Side-chain substitutions in a minibinder against a DUF4440 protein

The target is a DUF4440 domain-containing protein from Gammaproteobacteria, and the binder is a 68-residue minibinder.

Target sequence: MSNLQDEKAIAEGFLIEMLEADETGDYELFTRHYEEKDLVNFSRAVFEDDIKHMNARNGKNLGYEYFGSLQCYRADDHDGCYRFVWKGLYEKREALITIGIHRKNDTWYVNTSIVH

Starting binder: PVSFNKPRSSHPEEEDKEIIEWFKEQREYVIKRIEELEENGEDPEKAEELLRTLEFLLSKLIDIISSN

Predicted complex (target, then binder):
Amino acid sequence: MSNLQDEKAIAEGFLIEMLEADETGDYELFTRHYEEKDLVNFSRAVFEDDIKHMNARNGKNLGYEYFGSLQCYRADDHDGCYRFVWKGLYEKREALITIGIHRKNDTWYVNTSIVH
Amino acid sequence: PVSFNKPRSSHPEEEDKEIIEWFKEQREYVIKRIEELEENGEDPEKAEELLRTLEFLLSKLIDIISSN
């Protein structure tokens, strides 16, 4: 049985990359660990528009605080699915950060990485 | 209706509604599983623990979204 500590470490690595990608506008960094099928409707233009809205709402990220996680109760087509939740600390407000990950053929992928 | 596998959209308010609904659906599913376990005389403790986690996370999500 997984105690989720290994999966949490992986998700936190992806969180750090997402926060860097959001700050620098780096679409390639943001999408690096997604499967192509999950990016079908996620263009560079969509990403750039999202970070504009996020900057306007939140300001700059100042850090994060872990809230909790769960193994997804109903995974769709993935080998095990996990969702991790942090409080995001930003200049203008607090936000909720969700990172979903799954493993396929010994490779970890991101299936969601959203700041709420 | 259980899939929430997508990076982001250009509509942040819709993303907020979708994640709330996803958590609510997970909660409802776990509640049903607890009821089934109890009806069958099985121990629901692991499902009850998951329900507490879901309720905690849902509460935090709503608090943060509502404060904006």

The site spans several target strands, which carry Phe67, Leu70, Arg83, Leu96 and His116, and a neighboring helical region with Asp22, Phe30 and Asp50. The binder's two helices lie against the strands, while its N-terminal loop reaches the helical region.

Every binding outcome here is computed from predicted structures, and nothing is measured. Each variant is made from and compared with the baseline, the best design up to that point.

Variant 1. What does F4Y do in the binder's N-terminal loop? Prediction: The modelled interface is about as good as before, and the baseline stays. Phe4 rests against target Arg83, Thr112 and Ile114, and tyrosine keeps the first two contacts. The added hydroxyl seems tolerated without offering an advantage.

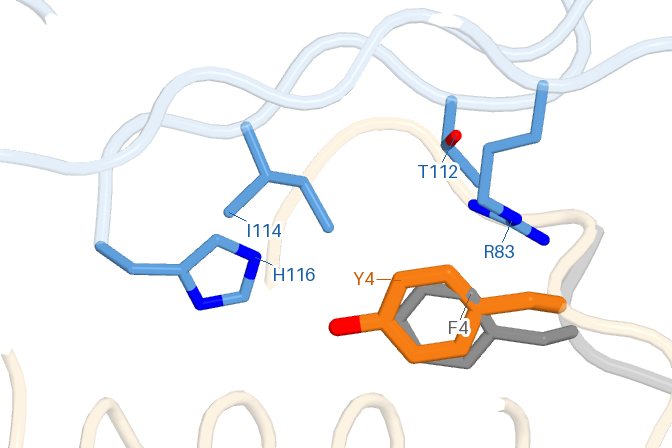
F4Y beside target Arg83, Thr112 and Ile114, with the old side chain in gray, the new one in orange and target residues in blue. The close-ups each come from a single predicted structure, whose polar contacts are dashed; the text goes by what most predictions agree on, which may be fewer bonds.

Variant 2. How do S9F, Y29E and I65R fare together? Prediction: The variant underperforms in silico and is set aside. It cannot be placed reliably on the target. In the baseline, Ser9 grazes target Asp50, Tyr29 lies against target Tyr73 and Arg74, and Ile65 has no stable partner. Losing the ring of Tyr29 may matter, but the three effects cannot be separated.

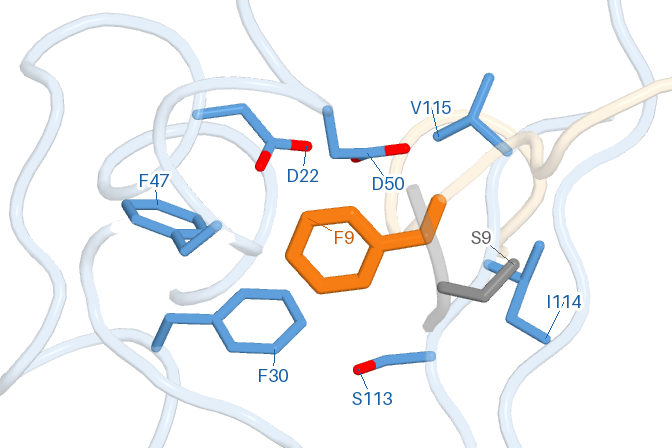
S9F, overlaid on the baseline pose, near target Asp22, Phe30 and Asp50.

Variant 3. What follows from R8Y, D16H and I65H? Prediction: These substitutions are expected to reduce affinity and are not kept. Binder Arg8 forms salt bridges with target Asp22 and Asp50, which neutral tyrosine cannot reproduce, and binder Asp16 hydrogen-bonds to target His116. Disturbing either is a plausible cost, although there is no dependable pose to inspect.

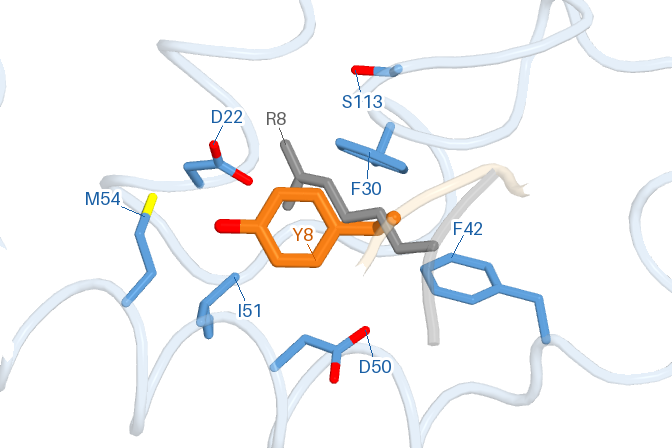
R8Y among target Asp22, Phe30 and Asp50.

Variant 4. What happens with L54V in the second helix? Prediction: This variant outperforms the starting design in silico and becomes the baseline. Both leucine and valine touch target Leu70. Binder Phe23 gains contact with target Val85, and binder Leu57 with target Ser69, while some contacts elsewhere lapse. The shorter side chain may let its neighbors settle closer to the strands.

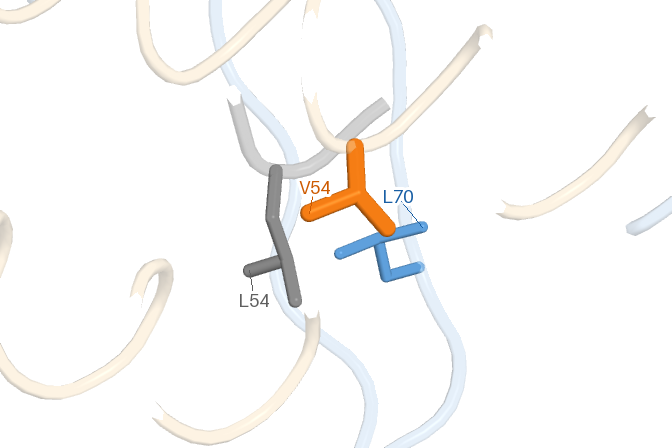
L54V next to target Leu70.

Variant 5. How does the binder respond to S9K, I19Q and I64M? Prediction: The modelled interface deteriorates, so the baseline stands. Ile19 fits against target Arg83, Thr98 and His116, whereas glutamine hydrogen-bonds to the arginine and loses the threonine. Met64 exchanges target Phe67 for Glu94, and position 9 remains marginal. Reduced nonpolar packing could outweigh the new bond, but no single substitution can be blamed.

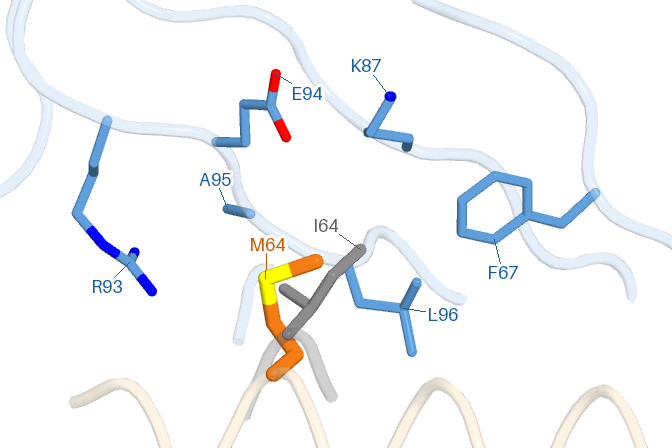
I64M with target Phe67, Glu94, Ala95 and Leu96.

Variant 6. What is the effect of N5G, K6R and D16E? Prediction: The combination is expected to reduce affinity sharply and is dropped. Gly5 and Arg6 make backbone hydrogen bonds with target Asn111, but Glu16 only touches target His116, where Asp16 made a hydrogen bond. The longer acid may fit poorly, or glycine may loosen the loop. Extra backbone bonds do not guarantee a better outcome.

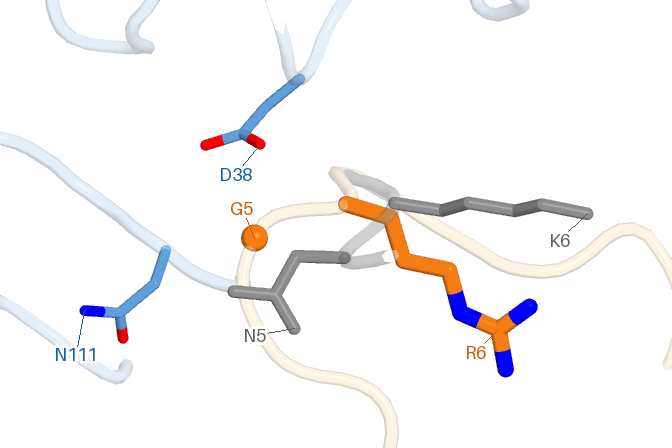
K6R and N5G near target Asp38 and Asn111.

Variant 7. Where do E15I, K46E and L61A lead? Prediction: The modelled interface improves greatly, and all three enter the baseline. Position 15 still touches target Ile114, position 61 still touches target Leu96, and position 46 loses a faint contact with target Met1. Binder Phe4 gains a backbone hydrogen bond to target Arg83 and contacts with target Thr112 and Ile114. Alanine might ease crowding, but the credit belongs to the set.

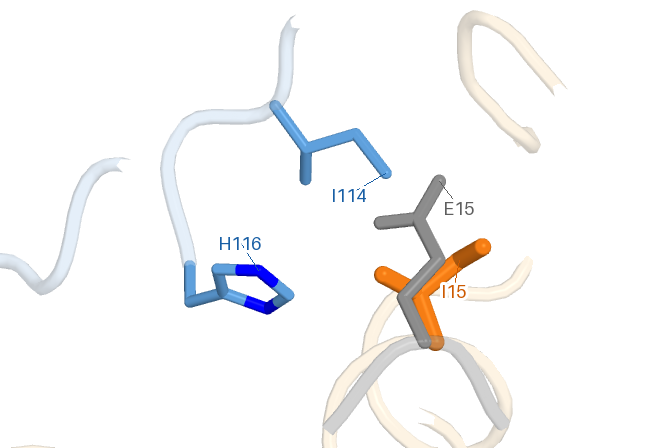
E15I beside target Ile114 and His116.

Variant 8. What does L50R bring to the second helix? Prediction: It underperforms in silico, and leucine stays. Arginine keeps the contact with target Tyr73 and adds a hydrogen bond to the backbone of target Gln71. However, the binder's loop loses hydrogen bonds to target Arg83 and Asn111 while gaining one to Thr112, an exchange that may outweigh the local gain.

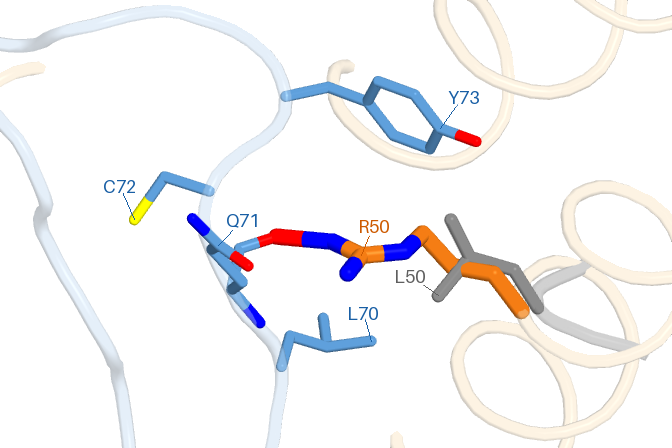
L50R with target Leu70, Gln71 and Tyr73.

Variant 9. How does K60F, farther along that helix, compare? Prediction: A large reduction in affinity is expected, so Lys60 is retained. Both side chains lie against target Phe67, and the only contact lost is between binder Glu49 and target Met1. Pairing two aromatic rings looks attractive, and the contacts do not explain why it fares so poorly.

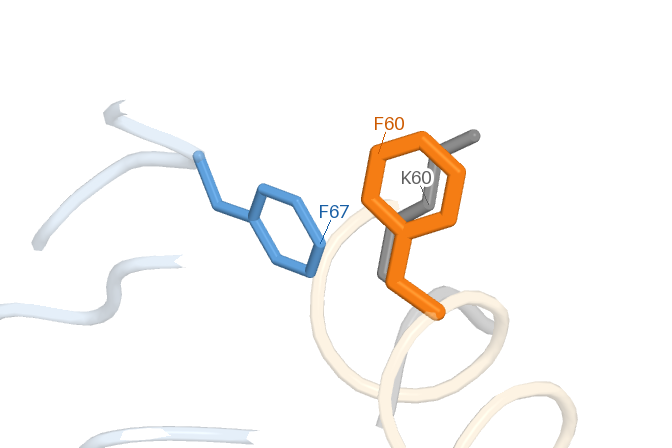
K60F next to target Phe67.

Variant 10. What comes of I19V in the first helix? Prediction: The modelled interface deteriorates, and Ile19 stays. Isoleucine reaches target Thr98 and His116, while valine, one carbon smaller, reaches only the histidine. Binder Pro7 also loses target Phe30. Since glutamine likewise missed the threonine, this spot seems to suit isoleucine's nonpolar shape and reach.

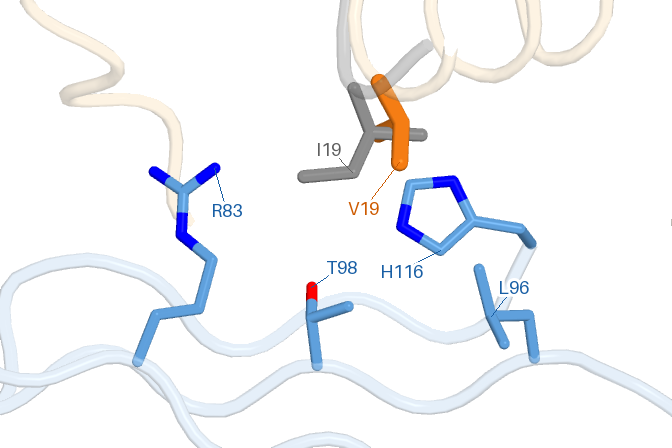
I19V near target Arg83, Thr98 and His116.

Variant 11. What if V2I, L57Y and A61G are combined? Prediction: The variant underperforms by a wide margin in silico and is discarded. No reliable pose emerges. In the baseline, Val2 has no steady partner, Leu57 nestles against target residues Phe67 through Leu70 and Val85, and Ala61 meets target Leu96. Tyrosine may be too bulky, and glycine may destabilize the helix.

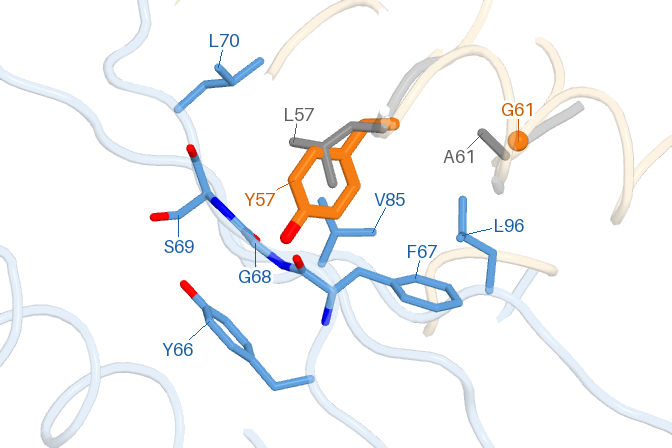
L57Y and A61G, overlaid on the baseline pose, with target Phe67, Leu70, Val85 and Leu96.

Variant 12. How do L57T, I64R and N68E affect the design? Prediction: They are expected to reduce affinity greatly, and none is kept. The binder's placement becomes uncertain. Threonine offers less nonpolar surface than Leu57, arginine puts a charge where Ile64 meets target Phe67, Lys87, Ala95 and Leu96, and glutamate replaces a hydrogen-bond partner of target Arg93. Any of these could contribute.

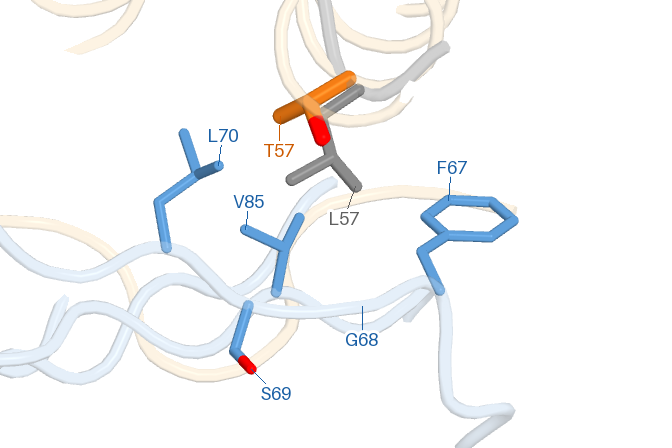
L57T, overlaid on the baseline pose, with target Phe67, Gly68, Ser69, Leu70 and Val85.

Variant 13. What results from F4V, E49R and N68D? Prediction: The modelled interface deteriorates severely, leaving the baseline in place. Val4 holds none of phenylalanine's contacts with target Arg83, Thr112 and Ile114, and Arg49 loses target Met1. Asp68 forms a salt bridge with target Arg93, which apparently cannot offset the other changes, perhaps because the loop is less well anchored.

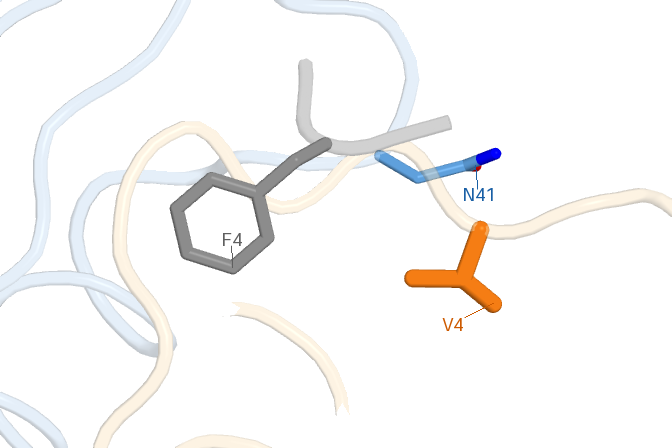
F4V near target Asn41, with the baseline binder overlaid on the variant's pose.

Variant 14. What does S3F do to the loop? Prediction: This variant underperforms in silico, so Ser3 remains. Serine only brushes target Ala75 and Asp77, whereas Phe3 makes backbone hydrogen bonds with target Thr112 and Ser113. Binder Phe4 and Asn5 lose their bonds to target Arg83 and Asn111, suggesting that the loop shifts into a less favorable arrangement.

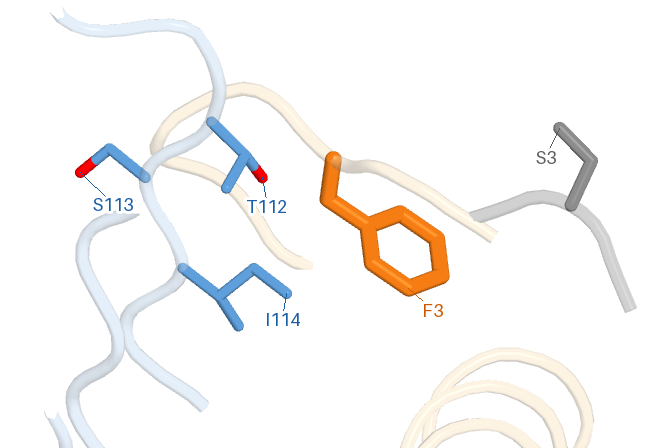
S3F by target Thr112, Ser113 and Ile114, with the baseline binder overlaid on the variant's pose.

Variant 15. What about P1G at the start of the chain? Prediction: The substitution is expected to reduce affinity markedly and is not adopted. Pro1 scarcely reaches target Arg74, and glycine has no lasting contact. Yet binder Phe4 and Asn5 lose hydrogen bonds, and binder Pro7 leaves target Phe30. Proline's rigidity may help organize the loop, though this is an indirect inference.

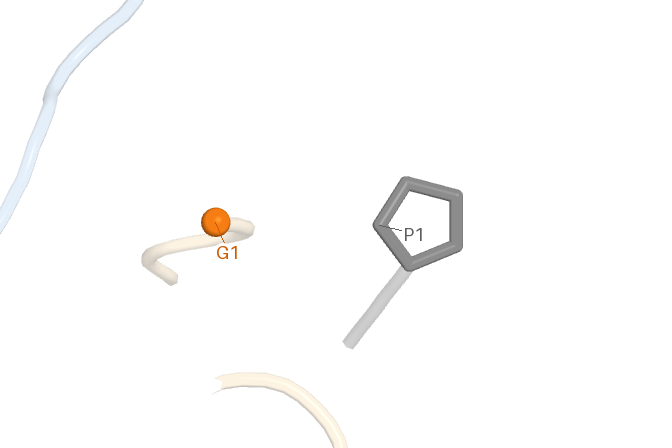
P1G, with the baseline binder overlaid on the variant's pose and no target residue close enough to draw.

Variant 16. How does I64R fare alone? Prediction: It underperforms heavily in silico, and Ile64 is kept. Isoleucine sits against target Phe67, Lys87, Ala95 and Leu96, while the arginine variant has no trustworthy pose. A long, positive side chain probably suits neither the nonpolar patch nor the nearby target Lys87 and Arg93. This substitution could be enough to explain variant 12, without clearing the other two.

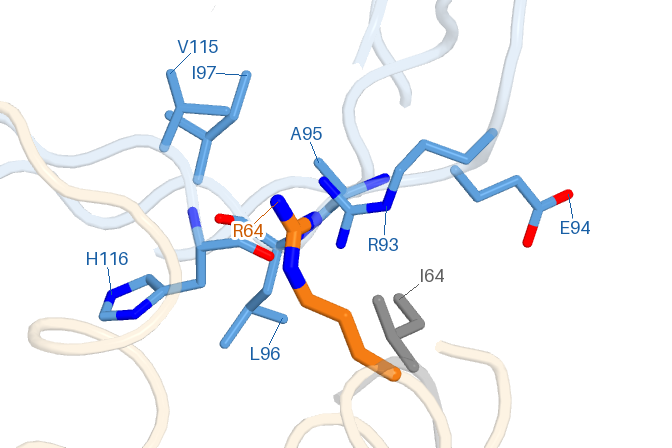
I64R, overlaid on the baseline pose, near target Arg93, Ala95 and Leu96.

Variant 17. What happens with I15D in the first helix? Prediction: Aspartate is expected to enhance affinity and joins the baseline. It touches target Ile114, as isoleucine did. Binder Ile19 regains target Arg83, while binder Phe4 gives up the contacts it gained in variant 7. These changes do not clearly explain the benefit, but position 15 evidently need not be hydrophobic.

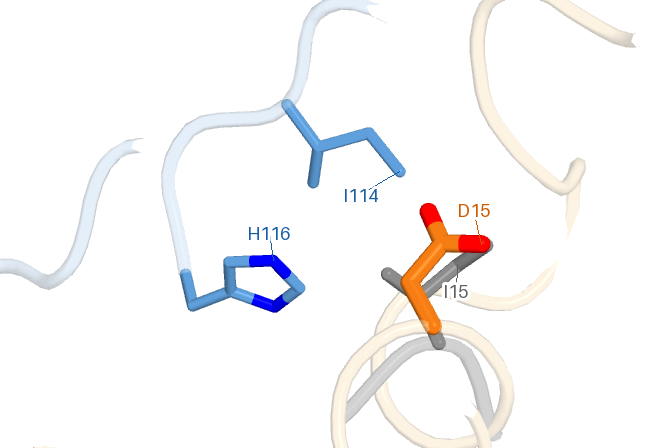
I15D beside target Ile114 and His116.

Variant 18. What is the outcome of L50Q? Prediction: The variant roughly matches the baseline in silico, and Leu50 stays. Leucine rests on target Tyr73, whereas glutamine only skims target Leu70 and Tyr73. A new contact between binder Thr53 and target Leu70 may compensate, or packing at position 50 may matter little.

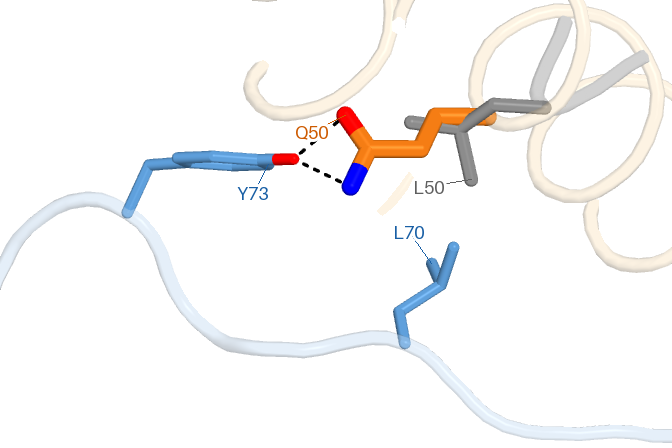
L50Q with target Leu70 and Tyr73.

The best design overall is variant 17, which carries E15D, K46E, L54V and L61A relative to the start. It far outperforms the starting binder in silico, and its interface is predicted with confidence.

Final binder: PVSFNKPRSSHPEEDDKEIIEWFKEQREYVIKRIEELEENGEDPEEAEELLRTVEFLLSKAIDIISSN

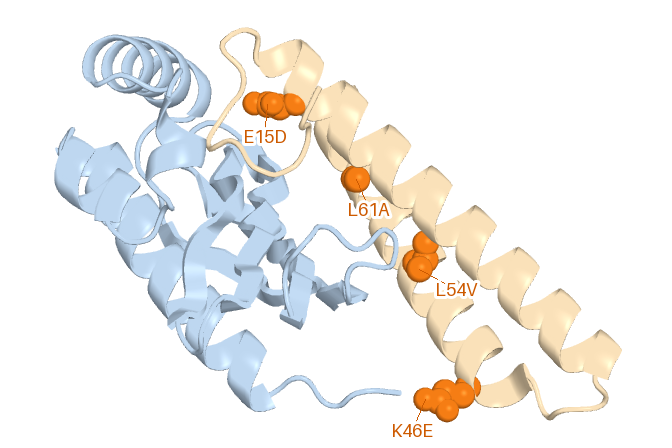
The final complex, with the target in pale blue, the binder in pale orange and side chains that differ from the start as orange spheres.

What does this target want from a binder? The predictions favor a nonpolar helical face against its strands. Binder Ile19 meets target Thr98 and His116, binder Leu57 covers target Phe67 through Leu70, and binder Ile64 meets target Ala95 and Leu96. Binder Trp22 and Phe23 add aromatic packing on target Leu70, though neither is varied. Valine is preferred to leucine at binder position 54, while Ala61 and Glu46 are supported only as part of a group.

In the binder's loop, the favored designs keep Pro1, Ser3, an aromatic ring at position 4, backbone hydrogen bonding to target Asn111, and Arg8 paired with target Asp22 and Asp50. In the first helix, aspartate is preferred to isoleucine at position 15, and Asp16 bonds to target His116. The evidence for Arg8, Asp16 and Leu57 comes from contacts and combined substitutions.

The predictions argue against arginine at binder positions 50 and 64, phenylalanine at 3 and 60, valine at 19 and glycine at 1. They favor judging the whole interface, since a new hydrogen bond or salt bridge repeatedly comes with losses elsewhere.